# Mutating a minibinder against a histidine phosphatase family protein

The target is a histidine phosphatase family protein from a Bacillota bacterium.

Target sequence: MLGELWKKGNLALKESLRVFLVRHGETPWNARGLYQGHSNIPLNNMGRQQARVAAQKMMAEGISHIYTSDLRRARETAAIIQEQVGCKRVTTLENLRELNFGAWEGLTFGAIQEKYPQLAQCLLTRPEKVIPPGGEDVSTLSDRIKKSWNDIILHNSTGTIAVVTHAGPIRILLGHWLNRGSGAFWNISLPHGGIIYVSFPTGGGYPKTLIINV

Starting minibinder: KKTDDEIREDLREALKVIAVIIEDLDAQIVALEAKEEPLSEEEQAELAEAERLKVKYSSLHFLYEPVM

A model of the two together, with the target as the first chain:
């Protein structure tokens, strides 16, 4: 599992924070192409297996604390990881939730096009302006993810932790960490159960090491 | 009504537009940061807004996940 950069970074980061950022495993709504958001859908069989694979990749890393979104799919992923890596501390953070998709939840994009044609067109032309009815905009998601991240960093100046969350939160964090000269990072594949490793110098700041799809 | 494949093609085109926007924002940020003189208040606001927009656009990929 550990690449040469990873092992080198690990040695260099003896007094720094190492973070395994994990996208929850697949759910039945993922398999059906449905928007989920705050709808509390559990993992399917594939999702549980993806969580086991993620746990196997992190088994030797000395994870001492797992933070997770409070949504069931994330908590179930975190529980599988916890059991296999032997971590006793799990903290649930509501601010790590996926975007609230409001009235889009449970719908395919095709159904959204029929029911909300102007918003569906907006997703194609002005995605930055999309606010699902009864949901939240991306800037609200960004603010609560930054707050949740700052809380995690405040309590973890060193050590190795895992953070189990969703596609939106992960892409928000990547956007902050790779904001210059990284033109392809926004378009990376982020599979269910996928892992991003990131490390920080003591005192925080921008990452020292970032490895996508560990 | 569009088929699922036609919808996916439209979304792939939307992602290409986002890529161009991000490239333009990168160019703006690089140009402002390359200035040898201190940025004016307007230029500081432009840099901050370009950085904010780059993060925002870079994160939007997840809105398309259910279609892709």
């Amino acid at each position: 599992m550990l690449g040469e950069l990873w092992k080198k970074g690990n040695l260099a980061l003896k007094e720094s924070l190492r973070v395994f950022l994990v996208r929850h495993g697949e759910t039945p709504w993922n398999a059906r192409g449905l928007y989920q958001g705050h709808s509390n859908i559990p993992l399917n069989n594939m999702g549980r297996q993806q969580a086991r694979v993620a746990a196997q990749k992190m088994m030797a890393e000395g994870i001492s604390h797992i933070y997770t979104s409070d949504l069931r799919r994330a908590r179930e992923t975190a529980a599988i990881i916890q059991e296999q890596v032997g971590c006793k501390r799990v903290t649930t953070l509501e601010n790590l939730r996926e975007l609230n998709f409001g009235a889009w939840e449970g719908l395919t994009f095709g159904a959204i096009q029929e029911k909300y044609p102007q918003l569906a067109q907006c997703l194609l032309t002005r995605p930055e302006k999309v606010i699902p009815p009864g949901g939240e905009d991306v800037s609200t998601l960004s603010d609560r993810i930054k707050k949740s991240w700052n809380d995690i960093i405040l309590h973890n100046s060193t050590g190795t932790i895992a953070v189990v969350t969703h596609a939106g939160p992960i892409r928000i964090l990547l956007g902050h960490w790779l904001n210059r000269g990284s033109g392809a990072f926004w378009n990376i594949s982020l599979p269910h159960g996928g892992i991003i490793y990131v490390s920080f110098p003591t005192g925080g700041g921008y990452p020292k090491t970032l490895i996508i799809n560990v | 009504k569009k088929t699922d494949d036609e919808i996916r093609e439209d979304l792939r085109e939307a992602l290409k537009v986002i890529a161009v926007i991000i490239e333009d924002l990168d160019a703006q940020i690089v140009a402002l940061e390359a200035k040898e003189e201190p940025l004016s208040e307007e230029e500081q606001a432009e840099l901050a807004e370009a950085e904010r927009l780059k993060v925002k656009y870079s994160s939007l990929h997840f809105l398309y996940e259910p279609v892709m």

Every structure and binding outcome here is a computed prediction, not a measurement.

## Trial 1: I7L/F62Y

Ile7, in the binder's first helix, rests against the target's Phe109 and Gln113. Phe62, in its second helix, fills a mostly nonpolar target pocket that includes Leu99, Phe101, Val138 and Leu141.

The I7L/F62Y variant is predicted to perform far worse than the starting design, which remains the current lead. It finds no reliable placement on the target. Tyrosine's hydroxyl may be hard to bury in that pocket, but neither mutation is tested alone.

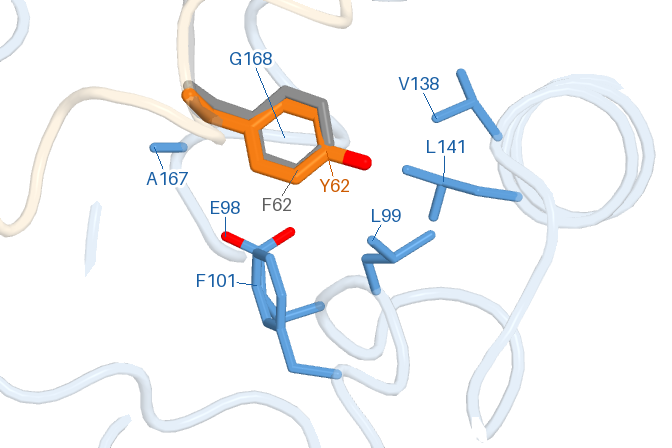
F62Y beside the target's Leu99, Phe101, Val138 and Leu141, with the old side chain gray, the new one orange and target residues blue. Each close-up shows one of several predicted models, with close polar atoms joined by dashes; the discussion ignores those that don't recur across predictions.

## Trial 2: E33D

The binder's Glu33, in the first helix, forms a salt bridge with the target's Arg180.

Engineered into the current lead, E33D preserves predicted binding and is not adopted. Aspartate still makes the bridge, probably because the long, flexible arginine can meet a shorter acid.

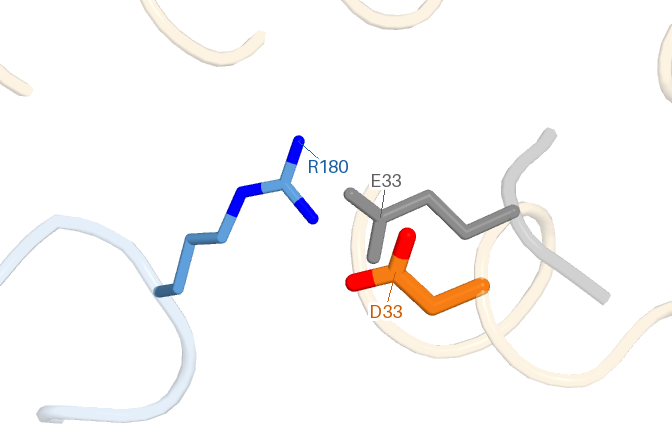
E33D and the target's Arg180.

## Trial 3: A19S

Ala19, midway along the binder's first helix, lies against the target's Trp186.

The A19S variant's predicted affinity stays about level, so alanine stays. Serine touches the same tryptophan, although contacts from the binder's Lys1 and Ser59 drop away. A small hydroxyl seems to be tolerated here without adding anything.

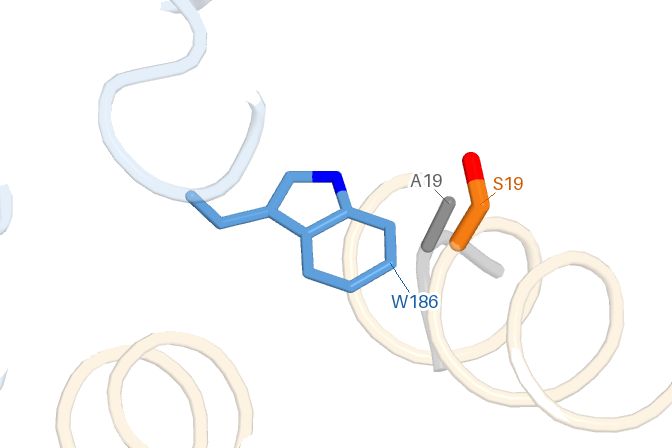
A19S next to the target's Trp186.

## Trial 4: H61Q

The binder's His61, in the second helix, touches the target's Arg171, Trp186 and Asn187, hydrogen bonding to the asparagine.

Once H61Q is in the sequence, affinity is expected to be essentially unchanged, and the current lead stands. Glutamine hydrogen bonds to Arg171 instead, while the binder's Glu51 loses its salt bridge to the target's Arg180. The new bond may roughly offset the losses.

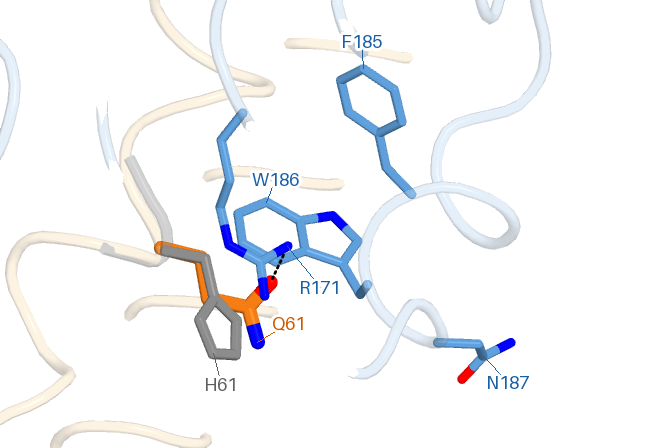
H61Q among the target's Arg171, Phe185, Trp186 and Asn187.

## Trial 5: S59D

Ser59, in the binder's second helix, sits against the target's Arg171 and Ile172.

Set against the current lead, S59D is predicted to bind far more weakly and is dropped. The model cannot settle on a bound arrangement. Despite the nearby arginine, the likely problem is burying a carboxylate, which is costly to strip of water, beside a nonpolar side chain.

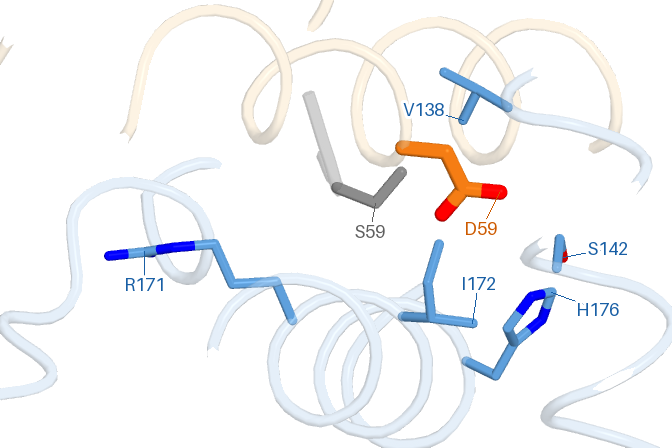
S59D with the target's Val138, Ser142, Arg171, Ile172 and His176.

## Trial 6: L15K

The binder's Leu15, in the first helix, leans on the target's Trp186.

Following L15K, the target is expected to be bound less well, so leucine is retained. Lysine still reaches the tryptophan, and the binder's Leu11 picks up the target's Phe109, but the binder's Ile7, His61 and Pro66 lose contacts. A charged chain may cover the aromatic ring less well and unsettle the fit.

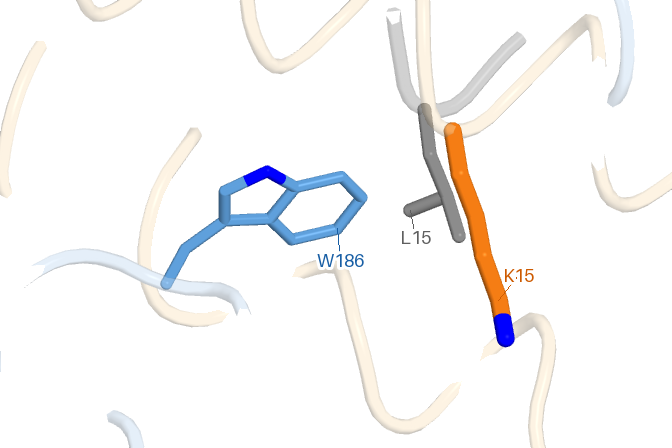
L15K against the target's Trp186.

## Trial 7: K1N/L60N

Lys1, at the binder's N-terminus, forms a salt bridge with the target's Glu114. Leu60, in the second helix, nestles against the target's Pro127, Glu128 and Val138.

The K1N/L60N variant is predicted to perform far worse than the current lead and is discarded. No dependable complex emerges. A polar amide probably suits the proline and valine poorly, though the removal of Lys1's charge could also contribute.

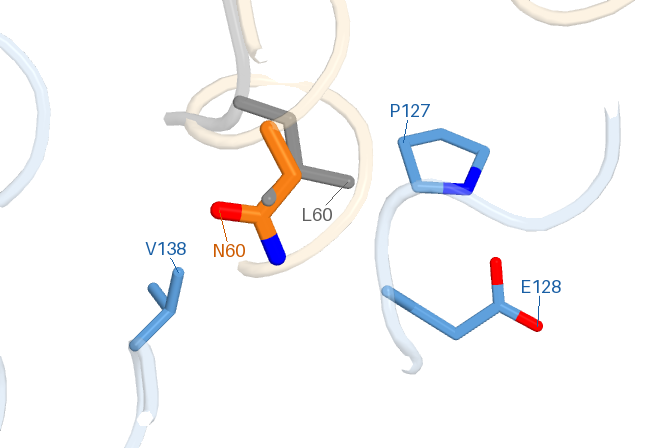
L60N, with the variant laid onto the earlier design's pose, near the target's Pro127, Glu128 and Val138.

## Trial 8: S59T

This mutation adds a methyl group to the binder's Ser59, the neighbor of the target's Arg171 and Ile172.

S59T greatly tightens predicted binding, and the variant becomes the current lead. The binder shifts on the target, bringing Thr59 against the target's Pro127 and Glu128. In the first helix, Asp4 gains a hydrogen bond to the target's Thr108, and Arg8 gains one to the backbone of the target's Asn30. The binder's Lys1, Ile7 and Asp10 give up some contacts.

Threonine offers more nonpolar surface than serine without aspartate's charge, which may explain the preference. The gain probably reflects the whole new seating, which also gives several binder residues different partners.

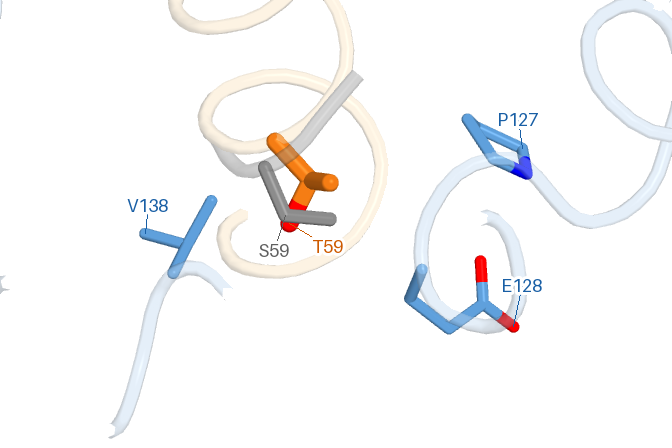
S59T, with the old binder laid onto the new pose, beside the target's Pro127, Glu128 and Val138.

## Trial 9: L60I/M68F

The binder's Leu60 now lies against the target's Leu123 and Pro127. Met68, at the binder's C-terminus, only grazes the target's His192.

The L60I/M68F variant's computed affinity stays about level with the current lead, and neither mutation is kept. Ile60 only brushes the leucine's partners, while the backbone of Phe68 hydrogen bonds to the target's Arg23 and His192. The binder's Lys56 also gains a bond to the backbone of the target's Leu124. Looser packing and new polar contacts may cancel.

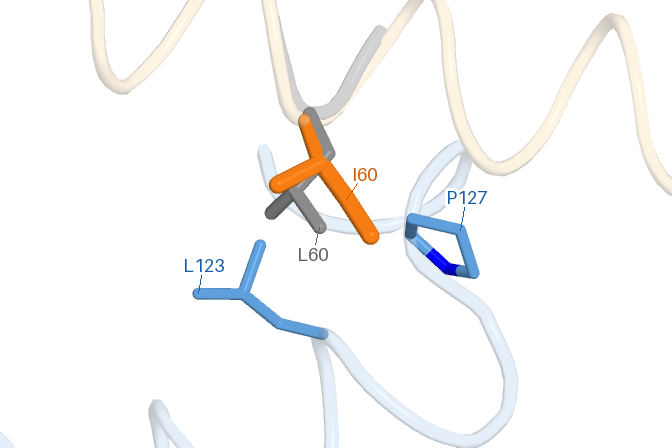
L60I near the target's Leu123 and Pro127.

## Trial 10: P66L

Pro66, near the end of the binder's second helix, touches the target's Tyr35 and Phe101.

With P66L in the sequence, predicted affinity is lower, so the current lead holds. Leucine leaves Tyr35 and reaches the target's Glu98, Phe101, Ala167 and Gly168. The binder's His61 and Val67 gain contacts, but its Arg8 loses backbone partners at the target's Asn30 and Ala31, and its Leu63 leaves the target's Val130. Leucine may be a poor match for the charged Glu98, disturbing the fit elsewhere.

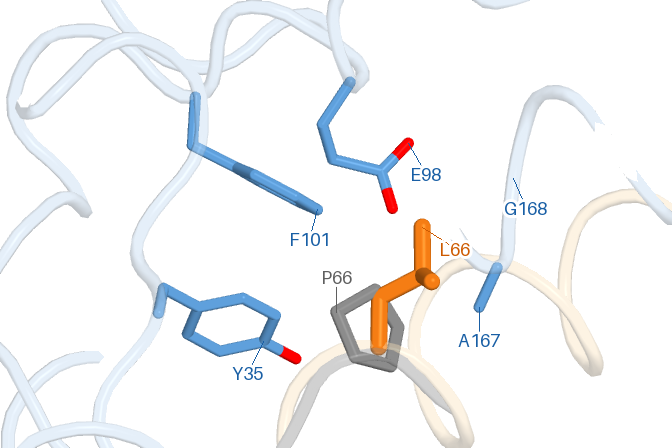
P66L among the target's Tyr35, Glu98, Phe101, Ala167 and Gly168.

## Trial 11: D4E

Asp4, at the start of the binder's first helix, hydrogen bonds to the target's Thr108.

D4E and the current lead are predicted to bind about the same, so aspartate remains. Glutamate makes the same bond, suggesting that either length of acid can reach the threonine.

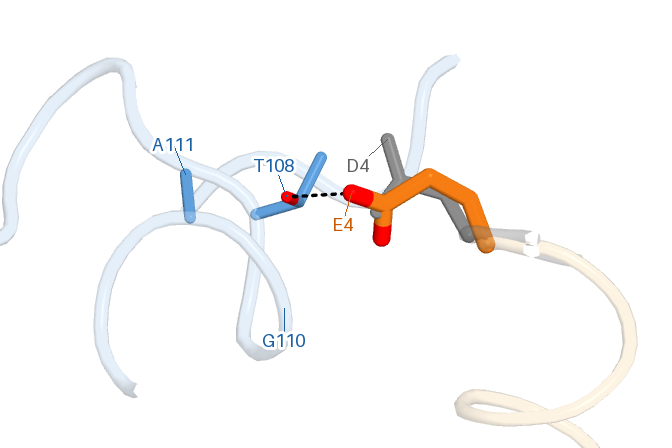
D4E with the target's Thr108, Gly110 and Ala111.

## Trial 12: K56R

The binder's Lys56, in the second helix, rests on the target's Pro127.

After K56R, the target should be bound about as well as before in the model, and the mutation is left behind. Arginine keeps the proline contact and forms a salt bridge with the target's Glu128, but also approaches the target's Arg126. Attraction and repulsion plausibly balance.

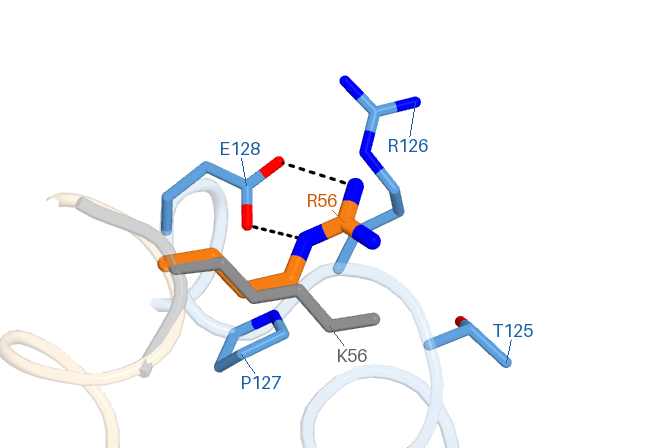
K56R alongside the target's Thr125, Arg126, Pro127 and Glu128.

## Trial 13: E42A

Glu42, early in the binder's second helix, makes no lasting contact with the target.

The E42A variant is predicted to perform on par with the current lead and does not replace it. Alanine makes no lasting contact either, so the interface probably has little to gain or lose.

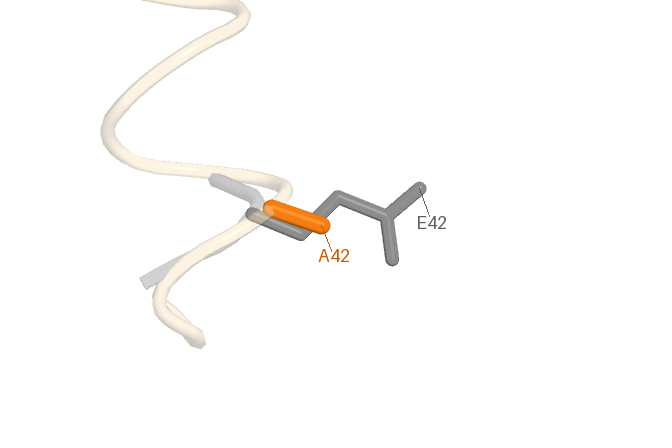
E42A, with no target residue close enough to be drawn.

## Trial 14: D26P/Y64F

Asp26, in the binder's first helix, touches the target's Arg180 and hydrogen bonds to the backbone of its Gly183. The binder's Tyr64, in the second helix, meets the target's Phe109.

Together, D26P/Y64F roughly preserve predicted binding, and neither is carried forward. Pro26 lies against the target's Ser182 and Gly183, while Phe64 keeps Phe109 and adds the target's Leu123. The binder's Glu23 gains a backbone hydrogen bond to Gly183, but its Ile29, Glu33 and Glu51 all lose their contacts with Arg180. Either the changes compensate, or the Arg180 salt bridges contribute little.

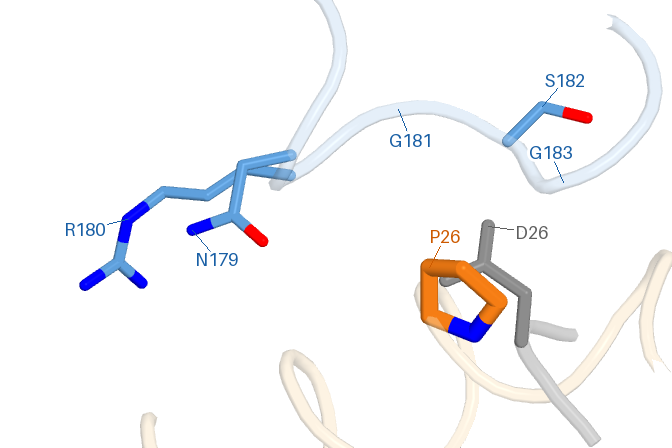
D26P beside the target's stretch from Asn179 to Gly183.

## Trial 15: L63Y/P66Q

In the binder's second helix, Leu63 touches the target's Val130 and hydrogen bonds through its backbone to the target's Tyr35. Pro66 sits against Tyr35 and the target's Phe101.

The L63Y/P66Q variant's predicted affinity rises above the current lead's, and both mutations are carried forward. Tyr63 keeps the bond to Tyr35, spreads across the target's Leu99, Phe101, Trp104, Leu123, Val130 and Val138, and hydrogen bonds to the Val130 backbone. Gln66 keeps the proline's partners and hydrogen bonds to the target's Glu98. The binder's Phe62 trades the target's Arg171, Ile172 and Trp186 for Leu99 and Phe101.

Tyrosine appears to fill space that leucine left open, with a partner for its hydroxyl. Glutamine can donate a hydrogen bond to Glu98, which leucine at position 66 could not. Both ideas are plausible, but the credit belongs to the pair.

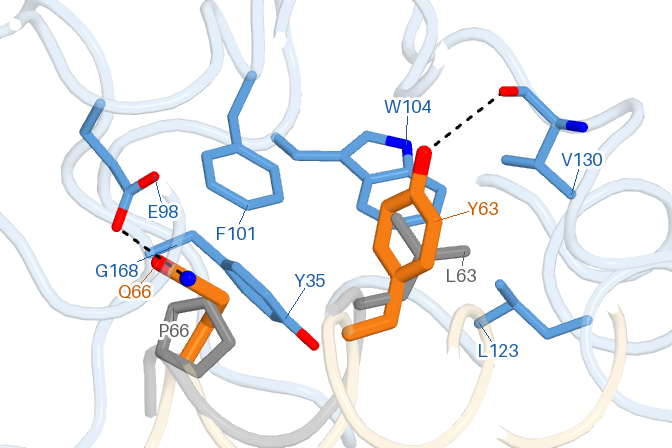
L63Y/P66Q among the target's Tyr35, Glu98, Phe101, Trp104, Leu123, Val130 and Gly168.

## Trial 16: K16R/A19R

In the binder's first helix, Lys16 just skims the target's Asn187, and Ala19 touches both Asn187 and the target's Trp186.

Once K16R/A19R is in place, expected affinity is about unchanged, and the current lead stays. Arg16 finds no stable partner. Arg19 keeps alanine's contacts and hydrogen bonds to the Trp186 backbone, but comes near the target's Arg171, where repulsion may offset the gain.

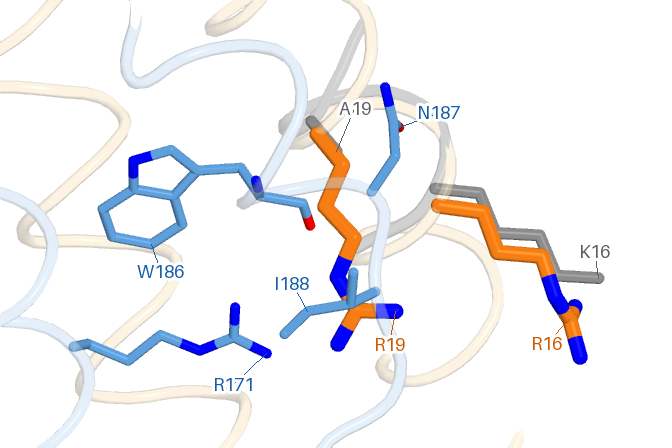
K16R/A19R with the target's Arg171, Trp186, Asn187 and Ile188.

## The final design

The best design carries S59T/L63Y/P66Q. It is predicted to bind far better than the starting minibinder, with a confidently modelled interface.

Final sequence: KKTDDEIREDLREALKVIAVIIEDLDAQIVALEAKEEPLSEEEQAELAEAERLKVKYSTLHFYYEQVM

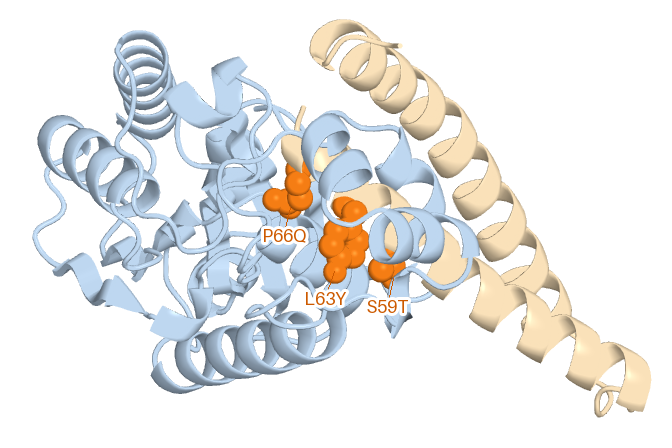
The final complex, with the target pale blue, the binder pale orange and the side chains that differ from the start as orange spheres.

## What this target wants from a binder

The predictions favor an interface centered on the end of the binder's second helix. The clearest preference is for small, uncharged threonine at position 59, against the target's Pro127, Glu128 and Val138. They also favor nonpolar residues at 60 and 62, with Phe62 in the pocket around the target's Leu99, Phe101 and Leu141. Tyr63 and Gln66 are favored as a pair, combining aromatic packing with hydrogen bonds to the target's Val130 backbone and Glu98.

The binder's first helix supplies nonpolar contacts, with Ile7 and Leu11 on the target's Phe109 and Ile22 on its Trp186. Either acid serves at binder positions 4 and 33, and positions 19, 42, 56 and 61 tolerate the substitutions tried, without predicted gain.

The predictions argue against aspartate at 59, leucine at 66 and, at least in the starting pose, lysine at 15. Tyrosine at 62 and asparagine at 60 are suspect, though each was tried only with a second mutation. Finally, new polar contacts appear to bring little when they also place a positive charge near the target's Arg126 or Arg171.